Client: The target is a DUF211 domain-containing protein from the TACK group.

Target sequence: MAQRSNNNAKVKYLVLDVLKPHRPSIVDLTRELVIRLPGVTKISTSIVEIDQDTESIKMEIYGNDVKVEEIKRILREYGASLHSIDAVTIEEEWS

Starting antibody Fv, heavy (HC) and light (LC) chains, each numbered sequentially: VH: QVQLKQSGAELMKPGASVKISCKATGYTFSTDVFEWVKQRPGHGLEWIGEIALAKGVGNYNEKFKGKATLTADTSSNTAYMQLSSLTSEDSAVYYCARRSVPDDENEPGQYFGFWGQGTSVTVSS VL: DIQLTQSPASLSASVGETVTITCRASGNIEFYLAWYQQKQGKSPQLLVYNVKNLYDGVPSRFSGSGSGTQYSLKINSLQPEDFGNYYCQHLSMPPWTFGGGTKLELK

Co-folded model of the target and the binder:
């Protein structure tokens, strides 16, 4: 007989709209996120718009049990902010 | 506020291994990063590497790959550094440090804001 | 890897003098440059981050400046407690390299 855990629903994929200062670069910021975030295996980042003081970026985050609050915390260390979650994939896991 | 307490001084024989601990007390997140720094007498500070508390894999200065191994225990908020195949070149004070997070008094940035008291390792000849 | 060269390596000055310590990078550092003070037998303590921002509790007689490959720490009106070693560090890209240090001695 299969048992369901209370936390079977896991975030597997996110698309984030992020506002950041010009520094750090998207290369450095993406490296930091991939290295520090438990459950994250891949992040694809692209610039959407560059303004005088800031950049709007799209971050596609792949993983298992990805935590948005941990992402927001690291972004704050770099002076960046999460504007919106534009897409999410959640999967139910059994075992 | 974060405080870092390191394990005590070590006197070691050449070829041995030593494991140094760094326990954080105060407010700690699983994504916080422990930094490790070496200081030999008459020398400056050398960055060894770092590890995020919950990630389990370190990021190393190339110079220290094969010498230092970084681990962490999330349940005890403790980072560890193991030094292998000790030689006299490994005699130094070793510091752990943590990056600071933004607060009301400081802007976002990257810096080593909190430091342990240091652990002296002496390798006999 | 970016190397940091500090100058001078050592410096003697009197209380009340103004001194400047420099940190030259082998490549451009965009933003993340910090300065630390280390007194004998003690751990380093952060003074300045992001080139020019004073860390909380650091006296206003300390100031940082610079851009590109050239950075400075200035200490106005030296006090007896300012004696010790000073290090710059960049945190733009790994490795997080420190400068070689500057020893500040009071006359």
């Amino acid at each position: 007989m299969a048992q369901r855990s209370n936390n079977n629903a896991k975030v597997k994929y996110l698309v984030l709209d992020v506002l950041k200062p010009h520094r750090p670069s998207i290369v450095d910021l993406t490296r930091e996120l991939v290295i520090r975030l438990p459950g994250v295996t891949k992040i694809s980042t692209s610039i959407v718009e560059i303004d005088q003081d800031t950049e709007s970026i799209k971050m596609e985050i792949y993983g298992n049990d990805v935590k948005v609050e941990e992402i927001k915390r690291i972004l704050r260390e770099y002076g960046a902010s999460l504007h919106s979650i534009d897409a999410v994939t959640i999967e139910e896991e059994w075992s | 506020q974060v405080q870092l307490k390191q394990s005590g001084a070590e006197l070691m024989k050449p070829g041995a291994s030593v494991k140094i601990s760094c326990k954080a007390t105060g407010y700690t997140f699983s994504t916080d990063v422990f930094e490790w720094v070496k200081q030999r007498p008459g020398h400056g500070l050398e960055w060894i590497g770092e590890i995020a508390l919950a990630k389990g894999v370190g990021n190393y200065n190339e110079k220290f790959k094969g010498k230092a191994t970084l681990t962490a225990d999330t349940s005890s908020n403790t980072a560890y550094m193991q030094l292998s195949s000790l030689t006299s070149e490994d005699s130094a004070v070793y510091y752990c440090a943590r990056r600071s997070v933004p607060d009301d008094e400081n802007e976002p940035g990257q810096y080593f804001g909190f430091w342990g008291q240091g652990t002296s390792v002496t390798v006999s000849s | 890897d970016i190397q940091l060269t500090q100058s001078p390596a050592s410096l003697s000055a009197s209380v009340g003098e103004t001194v400047t310590i420099t940190c030259r990078a082998s490549g451009n550092i965009e933003f993340y440059l910090a300065w630390y003070q280390q007194k004998q037998g003690k751990s380093p303590q952060l003074l300045v981050y992001n080139v020019k921002n004073l860390y909380d509790g650091v006296p206003s007689r300390f100031s940082g400046s610079g851009s590109g490959t050239q950075y400075s720490l200035k200490i106005n009106s030296l006090q007896p407690e300012d004696f010790g070693n000073y290090y710059c560090q960049h945190l733009s890209m790994p490795p997080w390299t420190f400068g070689g240090g500057t020893k500040l001695e009071l006359k």

Consultant: All structures and outcomes here are a model's predictions, plausible but unverified by measurement.

Client: The first trial makes HC Ser30Ala, Glu105Pro and Gln110Met. HC Ser30 hydrogen-bonds to target Glu70, HC Glu105 has no steady contact, and HC Gln110 rests on target Tyr78. Is predicted binding impaired?

Consultant: Not at all; it's enhanced, and this becomes the parent. HC Ala30 gives up the hydrogen bond, HC Pro105 grazes target Gly79, and HC Met110 lies against target Glu32. Proline may stiffen CDR-H3, but no mutation can be credited alone.

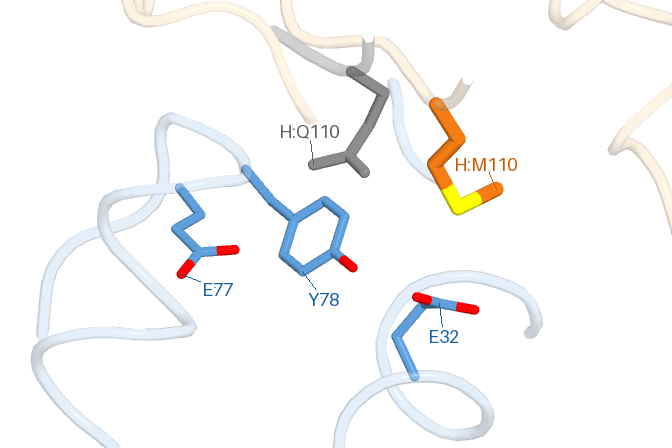
HC Gln110Met with target Glu32, Glu77 and Tyr78, showing the old side chain in gray, the new in orange and the target's residues in blue. In every panel, a dashed line is a polar contact in that particular model; the discussion ignores those that don't recur across predictions.

Client: HC Arg99 forms a salt bridge with target Glu32, and LC Phe31 leans on target Arg23. Label the HC Arg99Tyr, LC Phe31Asp variant as a predicted gain, loss or neutral.

Consultant: A large loss, with no reliable pose to inspect. Removing a charge pair and an aromatic contact together may be too costly.

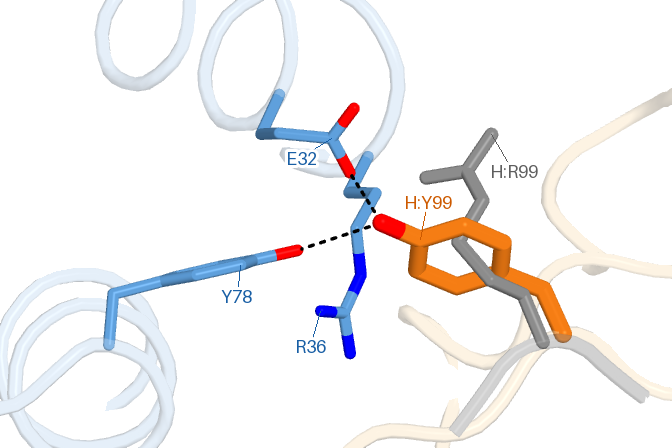
HC Arg99Tyr with target Glu32, Arg36 and Tyr78.

Client: HC Val101 sits against target Glu77 and Tyr78, while LC Tyr32 brushes target Arg23, Pro24 and Asp28. With HC Val101Arg and LC Tyr32Glu, is the binder predicted to become less sticky?

Consultant: Yes, much less, and the model cannot place it confidently. Long, charged side chains may fit poorly at these sites.

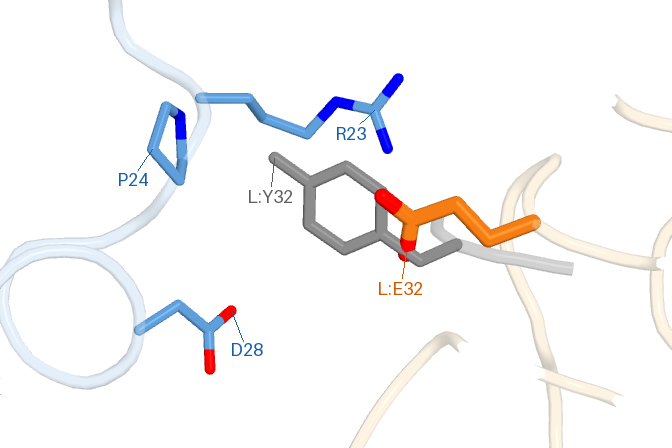
LC Tyr32Glu with target Arg23, Pro24 and Asp28.

Client: LC Tyr32 has those same light contacts, and LC Ser92 just reaches target Asp28 and Arg31. Do LC Tyr32Trp and Ser92Tyr impair modelled binding?

Consultant: No, it's greatly enhanced, giving a new parent with a shifted pose. LC Trp32 covers target Arg23, Glu77, Tyr78 and Gly79. LC Tyr92 packs against target Arg23 and adds a backbone hydrogen bond to it. The broad rings probably bury more surface, and aromatics pair well with arginine.

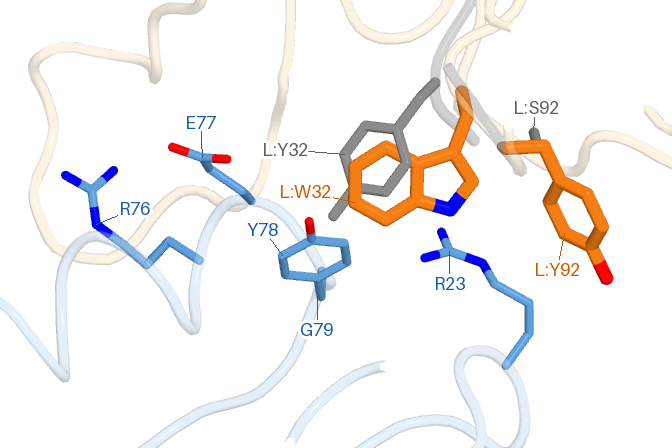
LC Tyr32Trp and Ser92Tyr with target Arg23 and Glu77 to Gly79, the old binder laid onto the new pose.

Client: HC Thr31 makes a backbone hydrogen bond to target Arg36 and touches target Glu70 and Ile74; LC Trp96 has no lasting contact. Are HC Thr31Ser and LC Trp96Tyr a predicted gain, loss or neutral?

Consultant: A gain, and both carry forward. HC Ser31 keeps that bond, nestles against target Arg36 and Ile74, and hydrogen-bonds to target Glu70. Shedding a methyl may let the hydroxyl settle better, though LC Tyr96, still out of contact, could help indirectly.

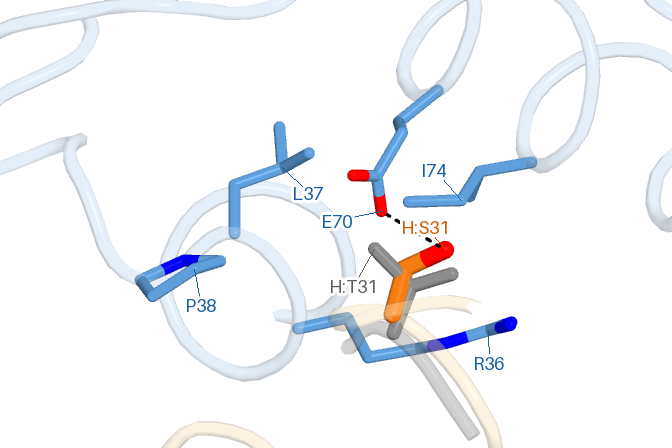
HC Thr31Ser with target Arg36, Glu70 and Ile74.

Client: HC Val101 now contacts target Arg73, Arg76 and Glu77, and HC Gly109 hydrogen-bonds to target Arg76, backbone to backbone. Should we expect less stickiness with HC Val101Arg and Gly109Lys?

Consultant: Yes, far less. HC Arg101 loses steady contact, HC Lys109 only skims the target, and HC Asp104 and Pro105 lose their backbone bonds to target Arg76. Added bulk and positive charge beside two target arginines probably dislodge the loop.

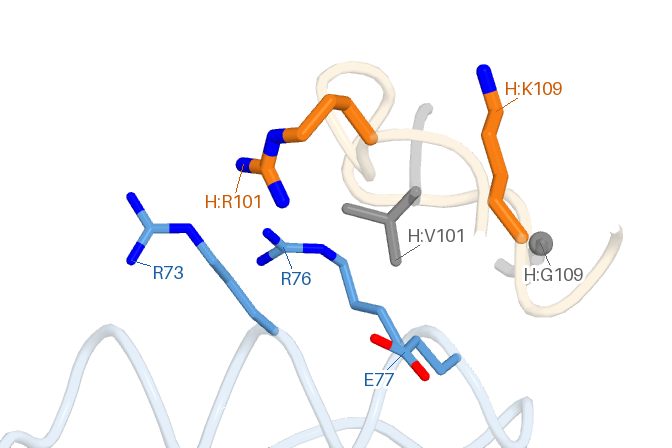
HC Val101Arg and Gly109Lys with target Arg73, Arg76 and Glu77.

Client: Neither HC Tyr111 nor LC Val51 steadily touches the target. Is computed binding impaired by HC Tyr111Phe and LC Val51Ala?

Consultant: No, it's preserved, and the parent stays. The replacements also make no steady contact, which likely explains the tolerance.

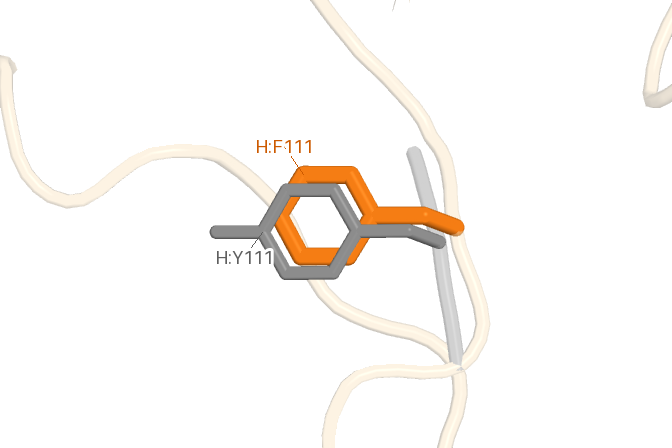
HC Tyr111Phe, with no target residue close enough to draw.

Client: HC Leu53 has no stable contact, and LC Met93 grazes target Arg23. How would you label HC Leu53Met with LC Met93Gln?

Consultant: Neutral, by prediction, so neither is kept. HC Met53 stays clear and LC Gln93 grazes the same arginine, so both seem peripheral. LC Tyr92 drops one hydrogen bond to target Arg23 without evident cost.

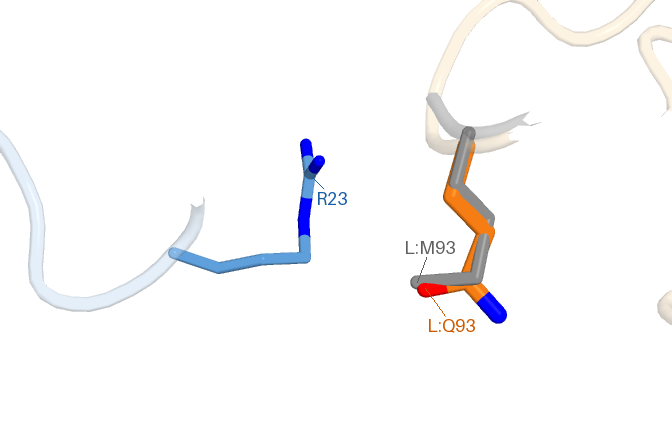
LC Met93Gln with target Arg23.

Client: LC Glu30 and Asn53 lack steady target contacts. With LC Glu30Leu and Asn53Thr, does predicted stickiness fall?

Consultant: No, it's about equal, and the parent stands. Neither new residue engages the target, so the added hydrophobic surface presumably buys nothing.

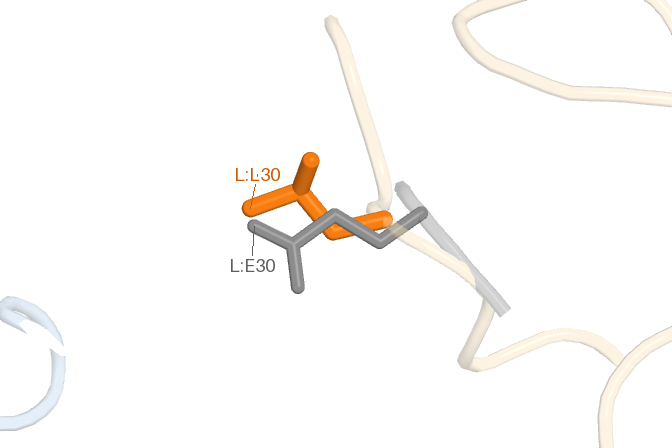
LC Glu30Leu, with no target residue near enough to show.

Client: HC Arg99 now lies against target Glu77, forming a salt bridge, and close to target Arg36. Does HC Arg99Lys, combined with HC Tyr111Phe and LC Val51Ala at those non-contacting sites, impair modelled binding?

Consultant: No, it's preserved, leaving the parent in place. HC Lys99 keeps the packing but loses the salt bridge, which therefore looks dispensable. The other two remain out of contact.

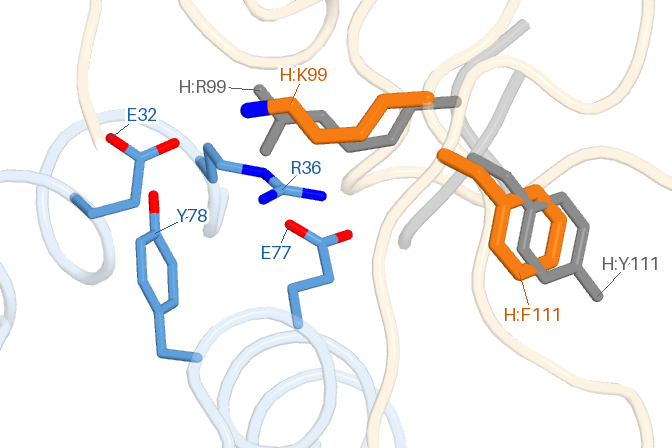
HC Arg99Lys and Tyr111Phe with target Glu32, Arg36, Glu77 and Tyr78.

Client: HC Ser31 bonds to target Arg36 and Glu70, HC Ala52 brushes target Ile35 and Arg36, and HC Asp104 makes a backbone bond to target Arg76. Predicted gain, loss or neutral for HC Ser31Asp, Ala52Leu and Asp104Ser?

Consultant: A large loss, without a trustworthy pose. Aspartate might repel target Glu70 and leucine might crowd target Ile35, but the causes can't be separated.

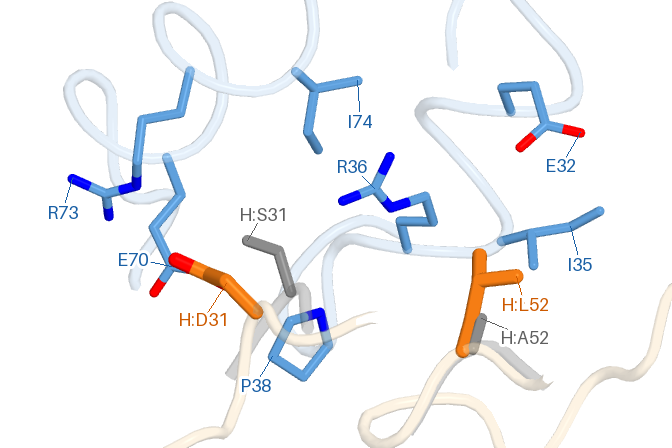
HC Ser31Asp and Ala52Leu with target Ile35, Arg36 and Glu70, the variant laid onto the parent's pose.

Client: HC Phe29 rests on target Arg73, HC Pro105 has a backbone bond to target Arg76, and HC Met110 touches target Glu77. With HC Phe29Leu, Pro105Tyr and Met110Tyr, is the binder expected to be less sticky?

Consultant: Yes, much less. HC Leu29 contacts target Glu70 and Arg73, HC Tyr105 trades the bond for packing, and HC Tyr110 contacts target Glu77 and Tyr78. However, HC Ser31, Arg99 and Val101 each lose some packing, suggesting a disturbed fit overall.

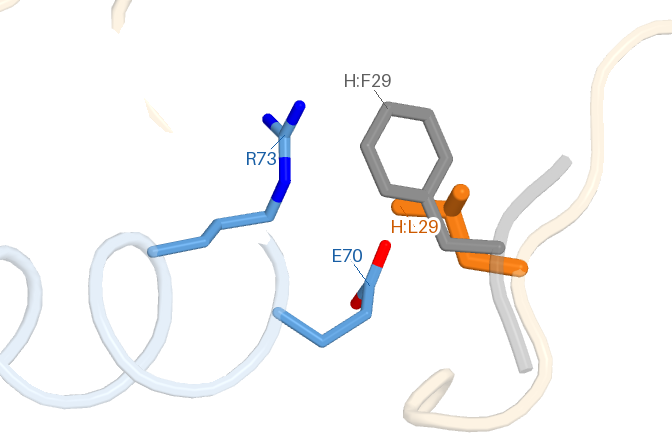
HC Phe29Leu with target Glu70 and Arg73.

Client: HC Pro105 has that backbone bond, and LC Trp32 covers target Glu77, Tyr78 and Gly79. Do HC Pro105Glu and LC Trp32Tyr impair predicted binding?

Consultant: No, it's preserved, though the parent remains. HC Glu105 keeps the bond, LC Tyr32 hydrogen-bonds to the backbone of target Glu77 and Tyr78, and HC Arg99 pairs with target Glu32. These polar contacts may offset the smaller ring.

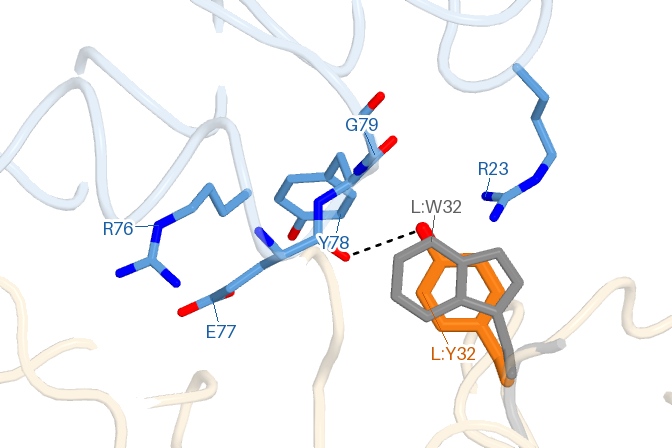
LC Trp32Tyr with target Arg23 and Glu77 to Gly79.

Client: HC Ser31 bonds to target Arg36 and Glu70, HC Gly109 to target Arg76, and LC Tyr92 to target Arg23. What's the predicted label for HC Ser31Asn, HC Gly109Leu and LC Tyr92His?

Consultant: A large loss. HC Asn31 loses the bond to target Glu70, HC Leu109 scarcely reaches target Arg76 and Glu77, and LC His92 keeps only its packing. Losing hydrogen bonds at all three sites is the likely cause.

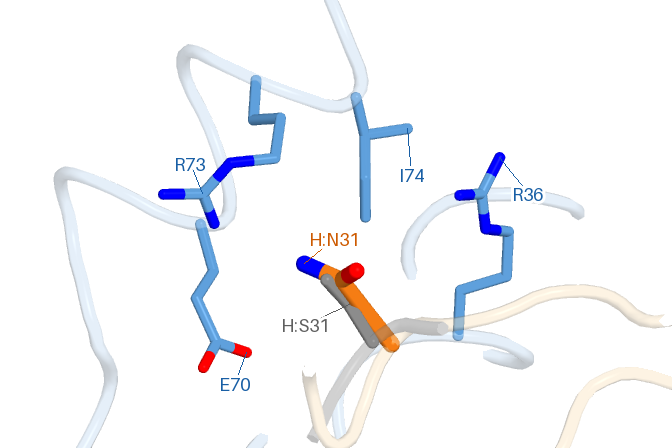
HC Ser31Asn with target Arg36, Glu70 and Ile74.

Client: LC Trp32 spans target Glu77 to Gly79, while LC Val51 has no steady contact. With LC Trp32Tyr and Val51Ala, does computed stickiness drop?

Consultant: Yes, it's less sticky. LC Tyr32 now rests on target Arg23, without the backbone bonds seen earlier, and LC Ala51 stays clear. Since alanine was tolerated before, losing tryptophan is the likelier cause, although that cost seems to depend on context.

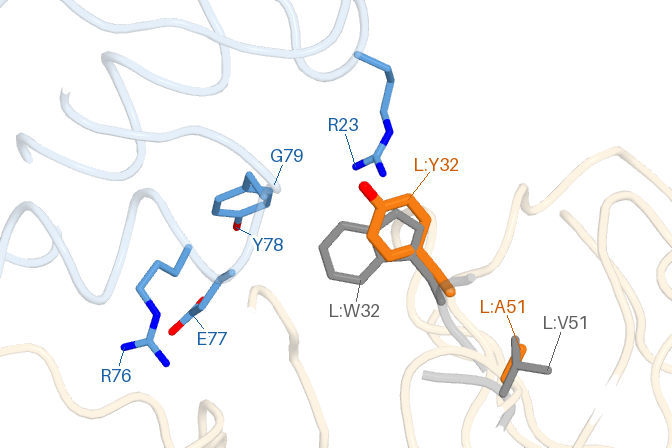
LC Trp32Tyr and Val51Ala with target Arg23 and Glu77 to Gly79.

Client: Which design is best overall?

Consultant: The parent from the fifth trial, predicted with a confident interface to bind far better than the start. It carries HC Ser30Ala, Thr31Ser, Glu105Pro and Gln110Met, plus LC Tyr32Trp, Ser92Tyr and Trp96Tyr.

Its sequence: VH: QVQLKQSGAELMKPGASVKISCKATGYTFASDVFEWVKQRPGHGLEWIGEIALAKGVGNYNEKFKGKATLTADTSSNTAYMQLSSLTSEDSAVYYCARRSVPDDPNEPGMYFGFWGQGTSVTVSS VL: DIQLTQSPASLSASVGETVTITCRASGNIEFWLAWYQQKQGKSPQLLVYNVKNLYDGVPSRFSGSGSGTQYSLKINSLQPEDFGNYYCQHLYMPPYTFGGGTKLELK

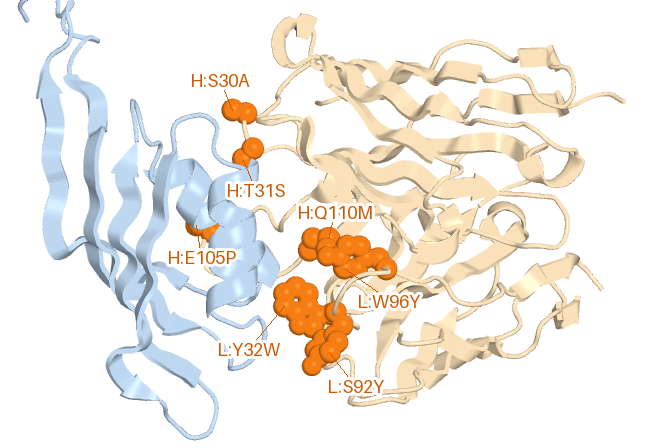
The whole final complex, target pale blue and binder pale orange, with side chains that differ from the start as orange spheres.

Client: What does this target want from a binder?

Consultant: The predictions favor aromatics on the light chain: tryptophan at LC 32 over target Glu77 to Gly79, and tyrosine at LC 92 against target Arg23. They favor a small hydroxyl at HC 31, between target Arg36 and Glu70, and a CDR-H3 whose backbone hydrogen-bonds to target Arg76, with compact valine at HC 101 and glycine at HC 109. HC 99 accepts arginine or lysine. HC Phe29 rests on target Arg73, and HC Lys55, never varied, bonds to the backbone of target Val34, Leu37 and Val40.

They argue against arginine at HC 101, bulk at HC 109, aspartate or asparagine at HC 31, and acids at LC 31 or 32, though each was tried only alongside other mutations.